Side-chain swaps in a minibinder for a response regulatory domain

How can a small protein grip a surface that offers a strand edge, greasy patches and scattered charges side by side? Backbone groups and charges give up water on binding and need new partners, while nonpolar patches need a close fit. That is the problem posed by this site on a response regulatory domain-containing protein from Roseobacteraceae.

Target sequence: MKCLIVDTQADRLDDSMIGFLDAGLQVMGTSSLQVAQAYVRRSEIDVLVFDQSLRSSPQIQLVRAAEVRNTGLITLVISSDVAREADILTQAYPSVHCILGEDVDPRLVAKLALASLAEKTETAHSKRTLTQRQVHPMSAPVFHSARAEVRAA

Starting 90-residue binder: NLEQRLLFKAIGADGKLEEISKETVTSDQVDELEEKLKERLESAVDQGAPQIVFVLETGIAFVIRNRKAVDLFLKLLRITLEFLDEEAAQ

Folding the sequences together gives this model.
Amino acid sequence: MKCLIVDTQADRLDDSMIGFLDAGLQVMGTSSLQVAQAYVRRSEIDVLVFDQSLRSSPQIQLVRAAEVRNTGLITLVISSDVAREADILTQAYPSVHCILGEDVDPRLVAKLALASLAEKTETAHSKRTLTQRQVHPMSAPVFHSARAEVRAA
Amino acid sequence: NLEQRLLFKAIGADGKLEEISKETVTSDQVDELEEKLKERLESAVDQGAPQIVFVLETGIAFVIRNRKAVDLFLKLLRITLEFLDEEAAQ
């Protein structure tokens, strides 16, 4: 599992690298979009963290290139105004899972990335298993009684 | 355990986040919200919203693009609330 962090704020980049390493994640960090672009051209990454303050066409190209190489890419965006940018970012990038304010603790960012990776791995495994089972039609699934109650509400 | 406000927002046809509802939650209550969250996701999809954005007032947004992602969201929300509780205790 490979993570890429692109962040122009030097102290935050350093803290994020430490947080990802402490979480046991393989991580590459850079403040250079050119370095990040070269990395994505050579490597499939599983997590991208980027600082939206880099609002440039090369940043858009970076994210899209990473998405093309990995349709399961997990992107976390650091933004100066989460509420204002959430509608733009969530529509622009299908990979965006979280948008986080500039004050966010990088350790939390690492925990969210790790949990998202773990869920992606579990989902991919379950899809292969369910696909094999669905070749043999199964009995009706177990119903969730709580969903029936939801309809009555 | 800290109480946090969780805002449910949907992206409408005009591309703007519109608040549907809000909840007060603690880290202990996340699983209790599962049915309520699934209902709201289904309702927003029925009204044409392609995705739901959950916003904590602390400035963290989570993006849910389909009903299958609800379990991931609940995990991320729990992690976040527990993290904030731990920071406040320090």
């Amino acid at each position: 599992m490979k993570c890429l962090i692109v962040d122009t704020q030097a102290d935050r980049l350093d803290d994020s690298m430490i947080g990802f390493l402490d979480a046991g994640l393989q991580v590459m960090g850079t403040s250079s979009l050119q370095v990040a672009q070269a990395y994505v051209r050579r490597s499939e990454i599983d997590v991208l963290v980027f600082d939206q303050s880099l609002r440039s066409s090369p940043q858009i190209q970076l994210v899209r290139a990473a998405e093309v190489r990995n349709t399961g890419l997990i992107t976390l965006v650091i933004s100066s105004d989460v509420a204002r940018e959430a509608d733009i970012l969530t529509q622009a990038y299908p990979s965006v899972h979280c948008i986080l304010g500039e004050d966010v603790d990088p350790r939390l960012v690492a925990k969210l990335a790790l949990a998202s990776l773990a869920e992606k791995t579990e989902t991919a495994h379950s899809k292969r298993t369910l696909t094999q089972r669905q070749v043999h039609p199964m009995s009706a699934p177990v119903f969730h009684s709580a969903r029936a109650e939801v309809r009555a509400a | 355990n800290l109480e946090q406000r969780l805002l449910f927002k949907a992206i409408g046809a005009d591309g703007k986040l519109e608040e549907i509802s809000k909840e007060t939650v603690t880290s202990d209550q996340v699983d209790e919200l599962e049915e309520k969250l699934k209902e709201r996701l289904e309702s927003a999809v029925d009204q044409g919203a392609p995705q739901i954005v959950f916003v904590l007032e602390t400035g963290i947004a989570f993006v849910i693009r389909n009903r299958k992602a609800v379990d991931l969201f609940l995990k991320l929300l729990r992690i976040t609330l527990e993290f904030l509780d731990e920071e406040a205790a320090q």

All structures here are computed, and each effect on binding is a model's judgment of the interface rather than a measurement.

At the start, the binder's fourth strand pairs with the target strand running from C98 to G101, and its second helix lies along the target helix bearing L108 and L112. Each mutant is made from, and compared with, the best design so far, called the template. Swaps are always in the binder.

1. Q: Binder E42, in the first helix, has no lasting contact with the target. True or false: relative to the template, E42K is predicted to favor binding. A: False; predicted binding is about the same. Lysine finds no lasting partner either, so the charge reversal probably goes unfelt at the interface. The template is unchanged.

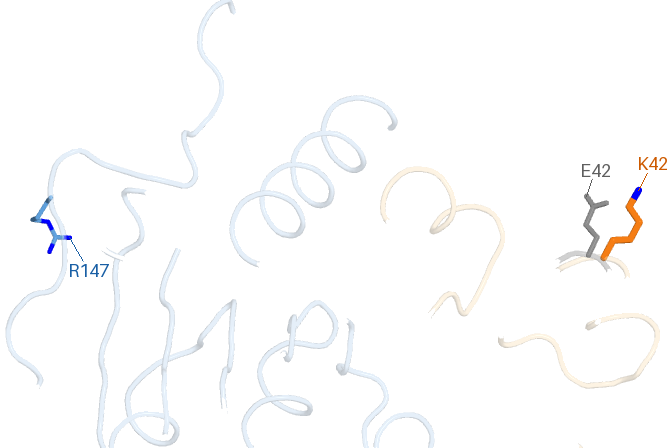
E42K and target R147, with the old side chain in gray, the new one in orange and target residues in blue. Only one of the repeated predictions is pictured each time, with dashes for its possible hydrogen bonds; the text follows the consensus of the predictions, so the two can differ.

2. Q: Binder R65, in the loop after the fourth strand, hydrogen-bonds to the backbone of target T90, Y93, P94 and V96 and rests against P94. How does R65S alter the modelled interaction? A: It is diminished. Serine loses touch with the target, probably because it is too short to reach the backbone carbonyls that arginine serves. R65 stays.

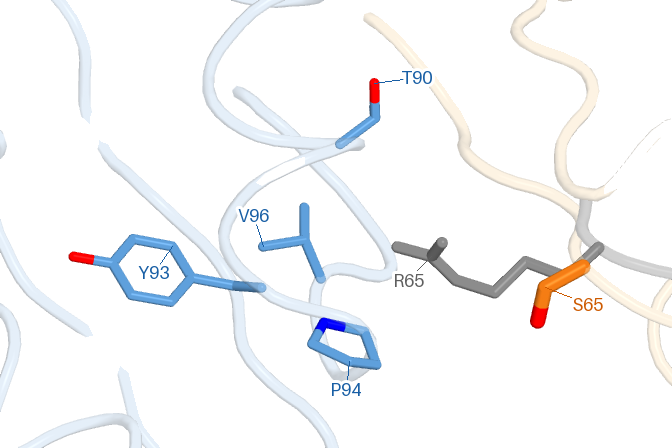
R65S with target T90, Y93, P94 and V96.

3. Q: R65Q puts a longer polar group than serine in place of that same backbone-binding arginine. Is this mutant expected to bind worse than the template? A: Yes, worse. Glutamine keeps a hydrogen bond only to the backbone of target P94. Binder A61 gains contact with target I99, while binder I11 leaves target Q91. An amide seems a poor substitute for arginine's broad, positively charged fan of donors, and the swap is dropped.

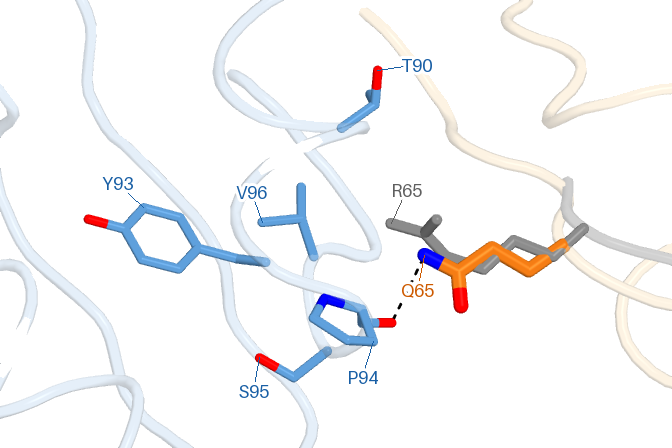
R65Q with target T90, Y93, P94, S95 and V96.

4. Q: Binder L17, in the second strand, touches target D87; binder E39, in the first helix, has no target partner; and binder I79, in the second helix, lies against target K111 and L112. Do L17M, E39L and I79G together leave predicted binding better or worse? A: Far worse. None of the new residues holds a contact with the target. Glycine removes a nonpolar side chain and tends to destabilize helices, making it a plausible culprit, but the swaps are not tested separately. None is kept.

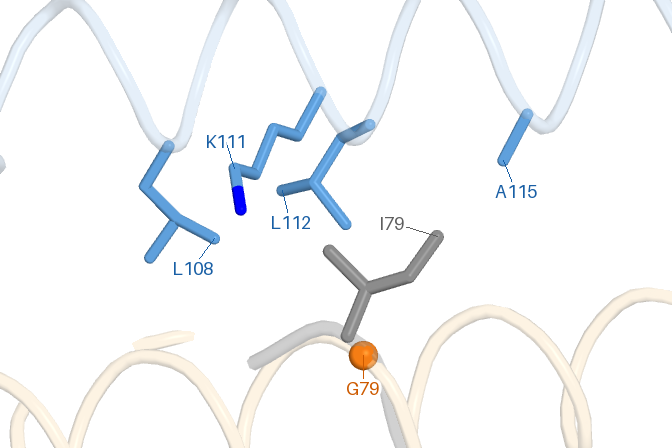
I79G with target L108, K111, L112 and A115.

5. Q: Binder L17 sets a nonpolar side chain against the charged target D87. True or false: L17T is predicted to favor binding. A: True. Threonine keeps the contact and adds a hydrogen bond to D87. Binder K9 now forms a salt bridge with that aspartate, and binder I11 and V53 meet target T90, although binder Q51 loses its hydrogen bond to T90. Giving the carboxylate polar partners may explain the gain. This mutant becomes the template.

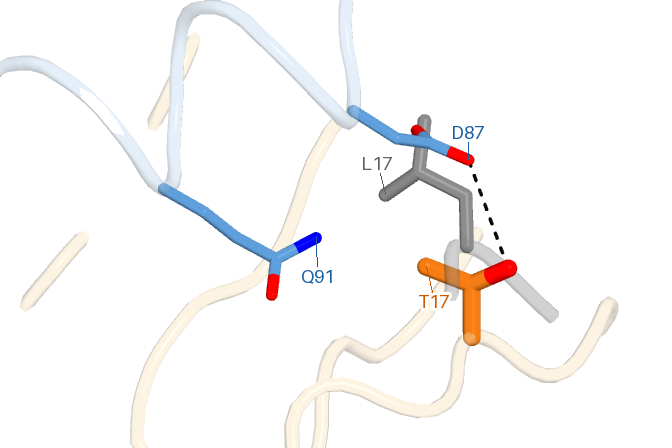
L17T with target D87 and Q91, the old binder overlaid on the new pose.

6. Q: Binder V63, in the fourth strand, touches target T90 and H97 and pairs with the H97 backbone. What does V63F do to the modelled interaction? A: It diminishes it. The backbone pairing survives, and the ring reaches target A86, T90, V96 and I99. However, binder I11, V53 and A61 lose contact with target Q91, T90 and I99, respectively. The ring probably wedges its neighbors away, so valine stays.

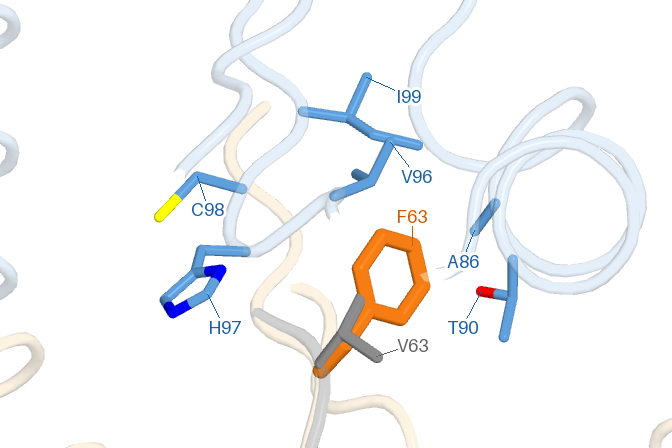
V63F with target A86, T90, V96, H97, C98 and I99.

7. Q: Binder L72, in the second helix, leans on target E119. Is the L72I mutant expected to bind worse? A: Yes, worse. Isoleucine still touches E119, and binder K75 adds close contact with it too, so the contacts do not explain the loss. Branching next to the backbone may suit this helix less well. L72 is retained.

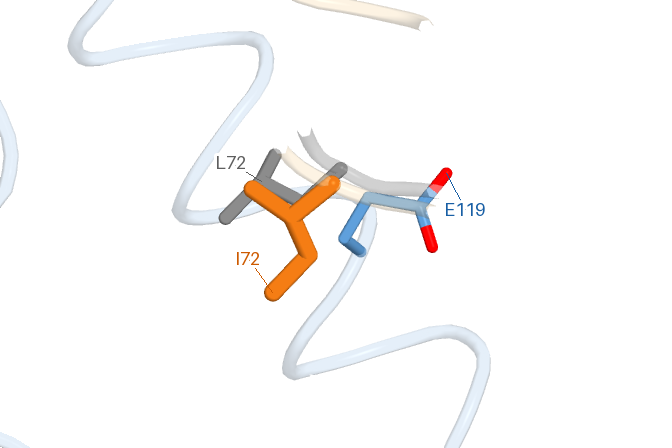
L72I with target E119, the old binder overlaid on the new pose.

8. Q: Binder F62, in the fourth strand, covers target C98. In the second helix, binder L72 meets target E119 and binder T80 grazes target L108 and L112. Is predicted binding better or worse with F62L, L72A and T80V? A: Worse. L62 and A72 keep their partners, and V80 settles against L112. Binder V55 and L76 gain target A83 and A115, while binder Q51 leaves target T90. Smaller side chains at 62 and 72 may fill the interface less well, but no single swap can be blamed. The template stands.

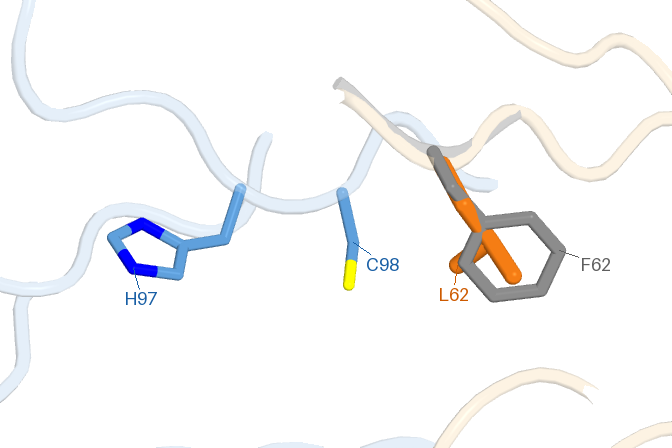
F62L with target H97 and C98, the old binder overlaid on the new pose.

9. Q: L72F replaces the binder leucine beside target E119 with an aromatic ring. True or false: this is predicted to favor binding. A: False; it is predicted to disfavor binding. The ring spreads over target A115, S116 and E119. Binder F62 gains target L112, but binder I79 loses it. Since isoleucine also falls short, leucine's particular shape may matter more than the area covered. The swap is discarded.

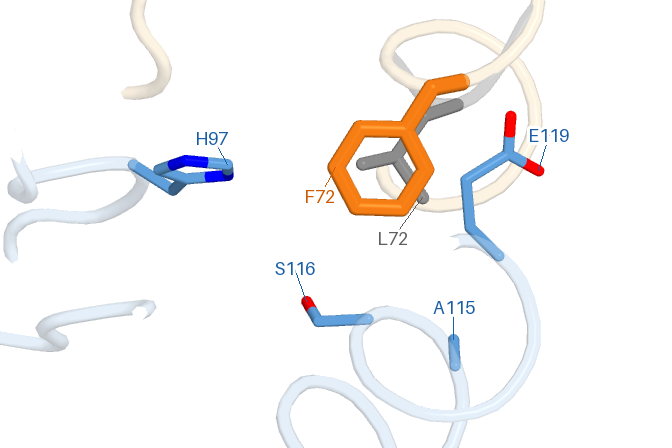
L72F with target H97, A115, S116 and E119.

10. Q: Binder R65 bonds to the target backbone around P94, and R65M substitutes a long, flexible, nonpolar chain. How does the modelled interaction change? A: It is greatly diminished. Methionine touches P94 but makes none of the hydrogen bonds. Taken with serine and glutamine, this suggests that the site needs both reach and a tip rich in donors. Arginine remains.

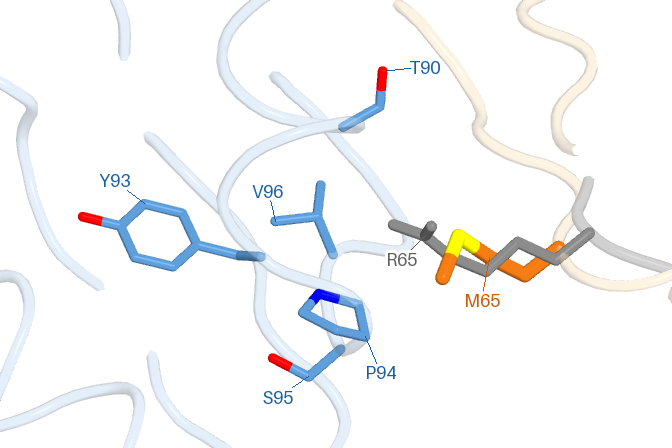
R65M with target T90, Y93, P94, S95 and V96.

11. Q: Binder Q51, in the third strand, rests on target T90. Is the Q51R mutant expected to bind worse? A: Yes, worse. Arginine hydrogen-bonds to T90 and touches both it and target Q91, but the binder shifts position. Binder V55 and F62 gain target A83 and L112, while binder I11 loses T90 and Q91 and binder T17 no longer nestles against target D87. Making room for arginine seems to cost more than it returns, and the template is unchanged.

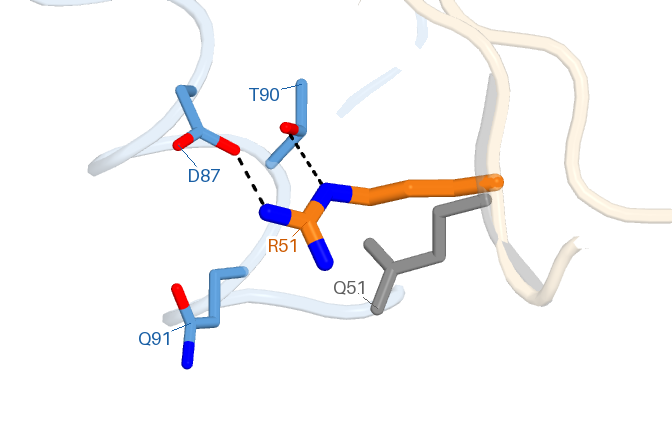
Q51R with target D87, T90 and Q91.

12. Q: Binder F54, in the third strand, makes no persistent contact with the target. Does F54L leave predicted binding better or worse? A: Better. Leucine makes none in this model either, so direct contacts do not account for the gain. A change in the binder's internal packing is one possibility. This mutant becomes the template, carrying L17T and F54L.

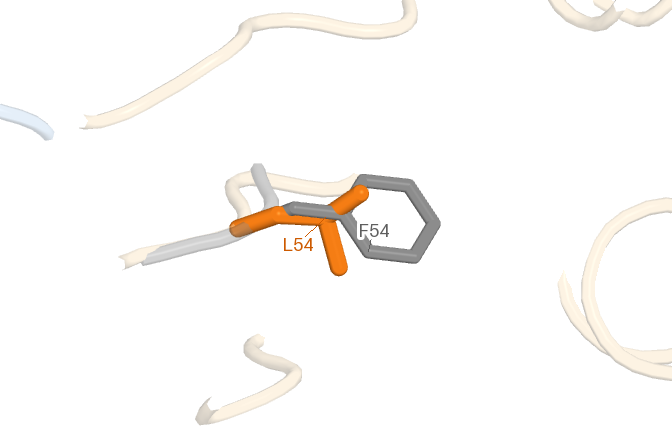
F54L, with no target residue near enough to be drawn.

13. Q: Binder F62 lies over target C98 on the paired strand. True or false: F62N is predicted to favor binding. A: False; it is predicted to disfavor binding strongly. Asparagine only brushes target H97 and C98. Binder K75 also loses its salt bridges to target E119 and E122 and touches target A115 instead. A large nonpolar group here probably fills the space beside C98 and helps position the second helix. F62 stays.

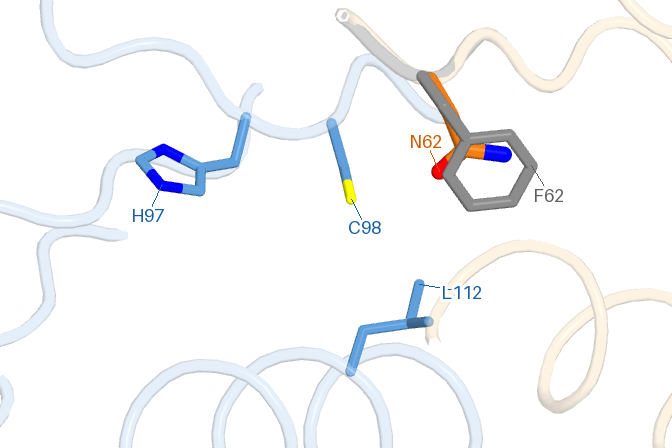
F62N with target H97, C98 and L112.

14. Q: Binder E39 has no target partner, binder Q51 now just skims target T90 and Q91, and binder K75, in the second helix, forms salt bridges with target E119 and E122. How do E39D, Q51V and K75R together alter the modelled interaction? A: It is enhanced. R75 keeps the salt bridges, while D39 and V51 stay clear of the target. Binder I52 now lies against target A86, D87 and T90, though binder V53 leaves T90 and binder T17 loses its hydrogen bond to D87. The third strand may be better seated, or arginine may serve the glutamates better; the credit cannot be divided. All three swaps enter the template.

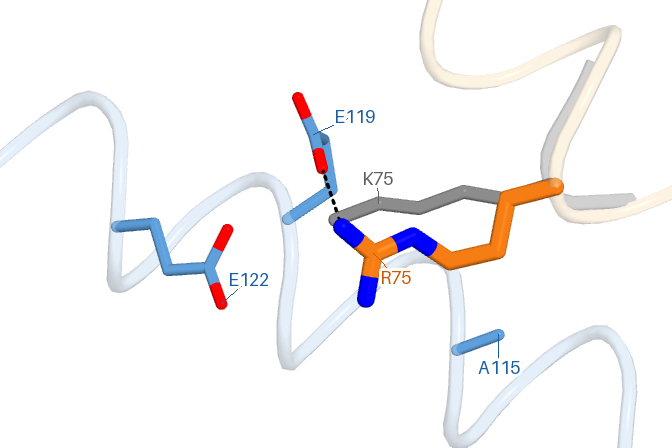
K75R with target A115, E119 and E122.

15. Q: Binder T17 touches target D87; binder G59, in the fourth strand, pairs with the backbone of target G101; and binder K68, in the second helix, touches target T123. Is a mutant with T17L, G59D and K68G expected to bind worse? A: No, about equally. L17 still meets D87, and D59 keeps the pairing while adding contact with target V82 and G101. G68 is out of reach of the target, and binder K9 loses its salt bridge to D87. Gains and losses may cancel, or each may be minor. The template is kept.

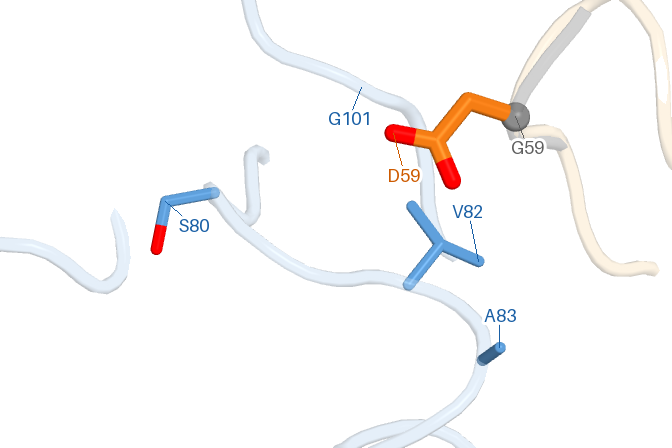
G59D with target S80, V82, A83 and G101.

16. Q: Binder I52 lies against target A86, D87 and T90; binder R65 bonds to the target backbone around P94; and binder L72 touches target S116 and E119. Do I52V, R65L and L72Q leave predicted binding better or worse? A: Worse. V52 retains only T90, and L65 touches P94 without hydrogen bonds. Q72 keeps E119 and bonds to target H97, while binder F62 loses target L112. The earlier swaps make the missing arginine a likely cause, although all three changes may contribute. None is adopted.

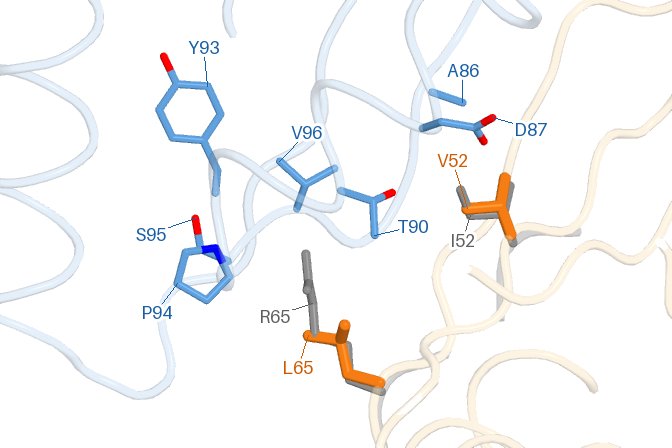
R65L and I52V with target A86, D87, T90, Y93, P94, S95 and V96.

The best design overall is mutant 14, which carries L17T, E39D, Q51V, F54L and K75R. Its predicted binding is far better than that of the start, and its interface is modelled with confidence. In this final model, binder L54 does touch target A83.

Final binder: NLEQRLLFKAIGADGKTEEISKETVTSDQVDELEEKLKDRLESAVDQGAPVIVLVLETGIAFVIRNRKAVDLFLRLLRITLEFLDEEAAQ

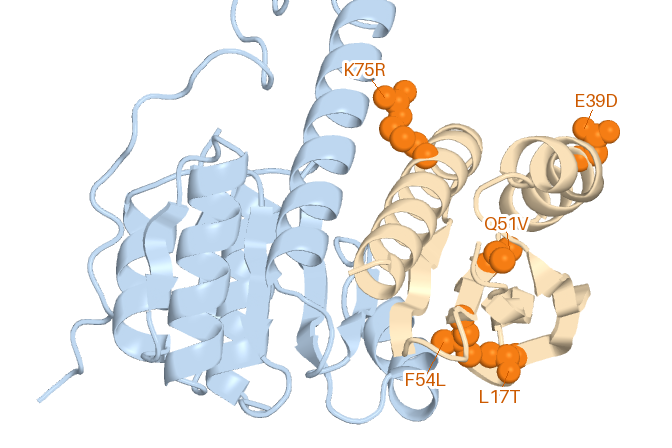
The whole final complex, with the target in pale blue, the binder in pale orange and side chains that differ from the start as orange spheres.

What does this target want? The predictions favor a binder strand whose positions 59, 61 and 63 pair with the backbone of target G101, I99 and H97. Along it they prefer a large nonpolar residue at 62 and compact valine at 63. Just beyond, arginine at 65 supplies hydrogen bonds to the target backbone around P94, and no replacement tried matches it.

On the binder's second helix, the favored design has leucine at 72, a positive side chain at 75 facing target E119 and E122, and nonpolar L76, I79 and F83 over the target's L108, K111 and L112, although those last three are not tested singly. On the binder's sheet, I11 and I52 cover target T90, while K9 and T17 attend to target D87. Threonine at 17 helps as a single swap, though leucine is tolerated in a later combination. Leucine is preferred to phenylalanine at 54, for reasons that remain unclear.

The predictions argue against replacing R65, putting asparagine at 62, reshaping L72, or adding bulk at 51 or 63. Extra contacts at one position can come at the expense of those its neighbors already make.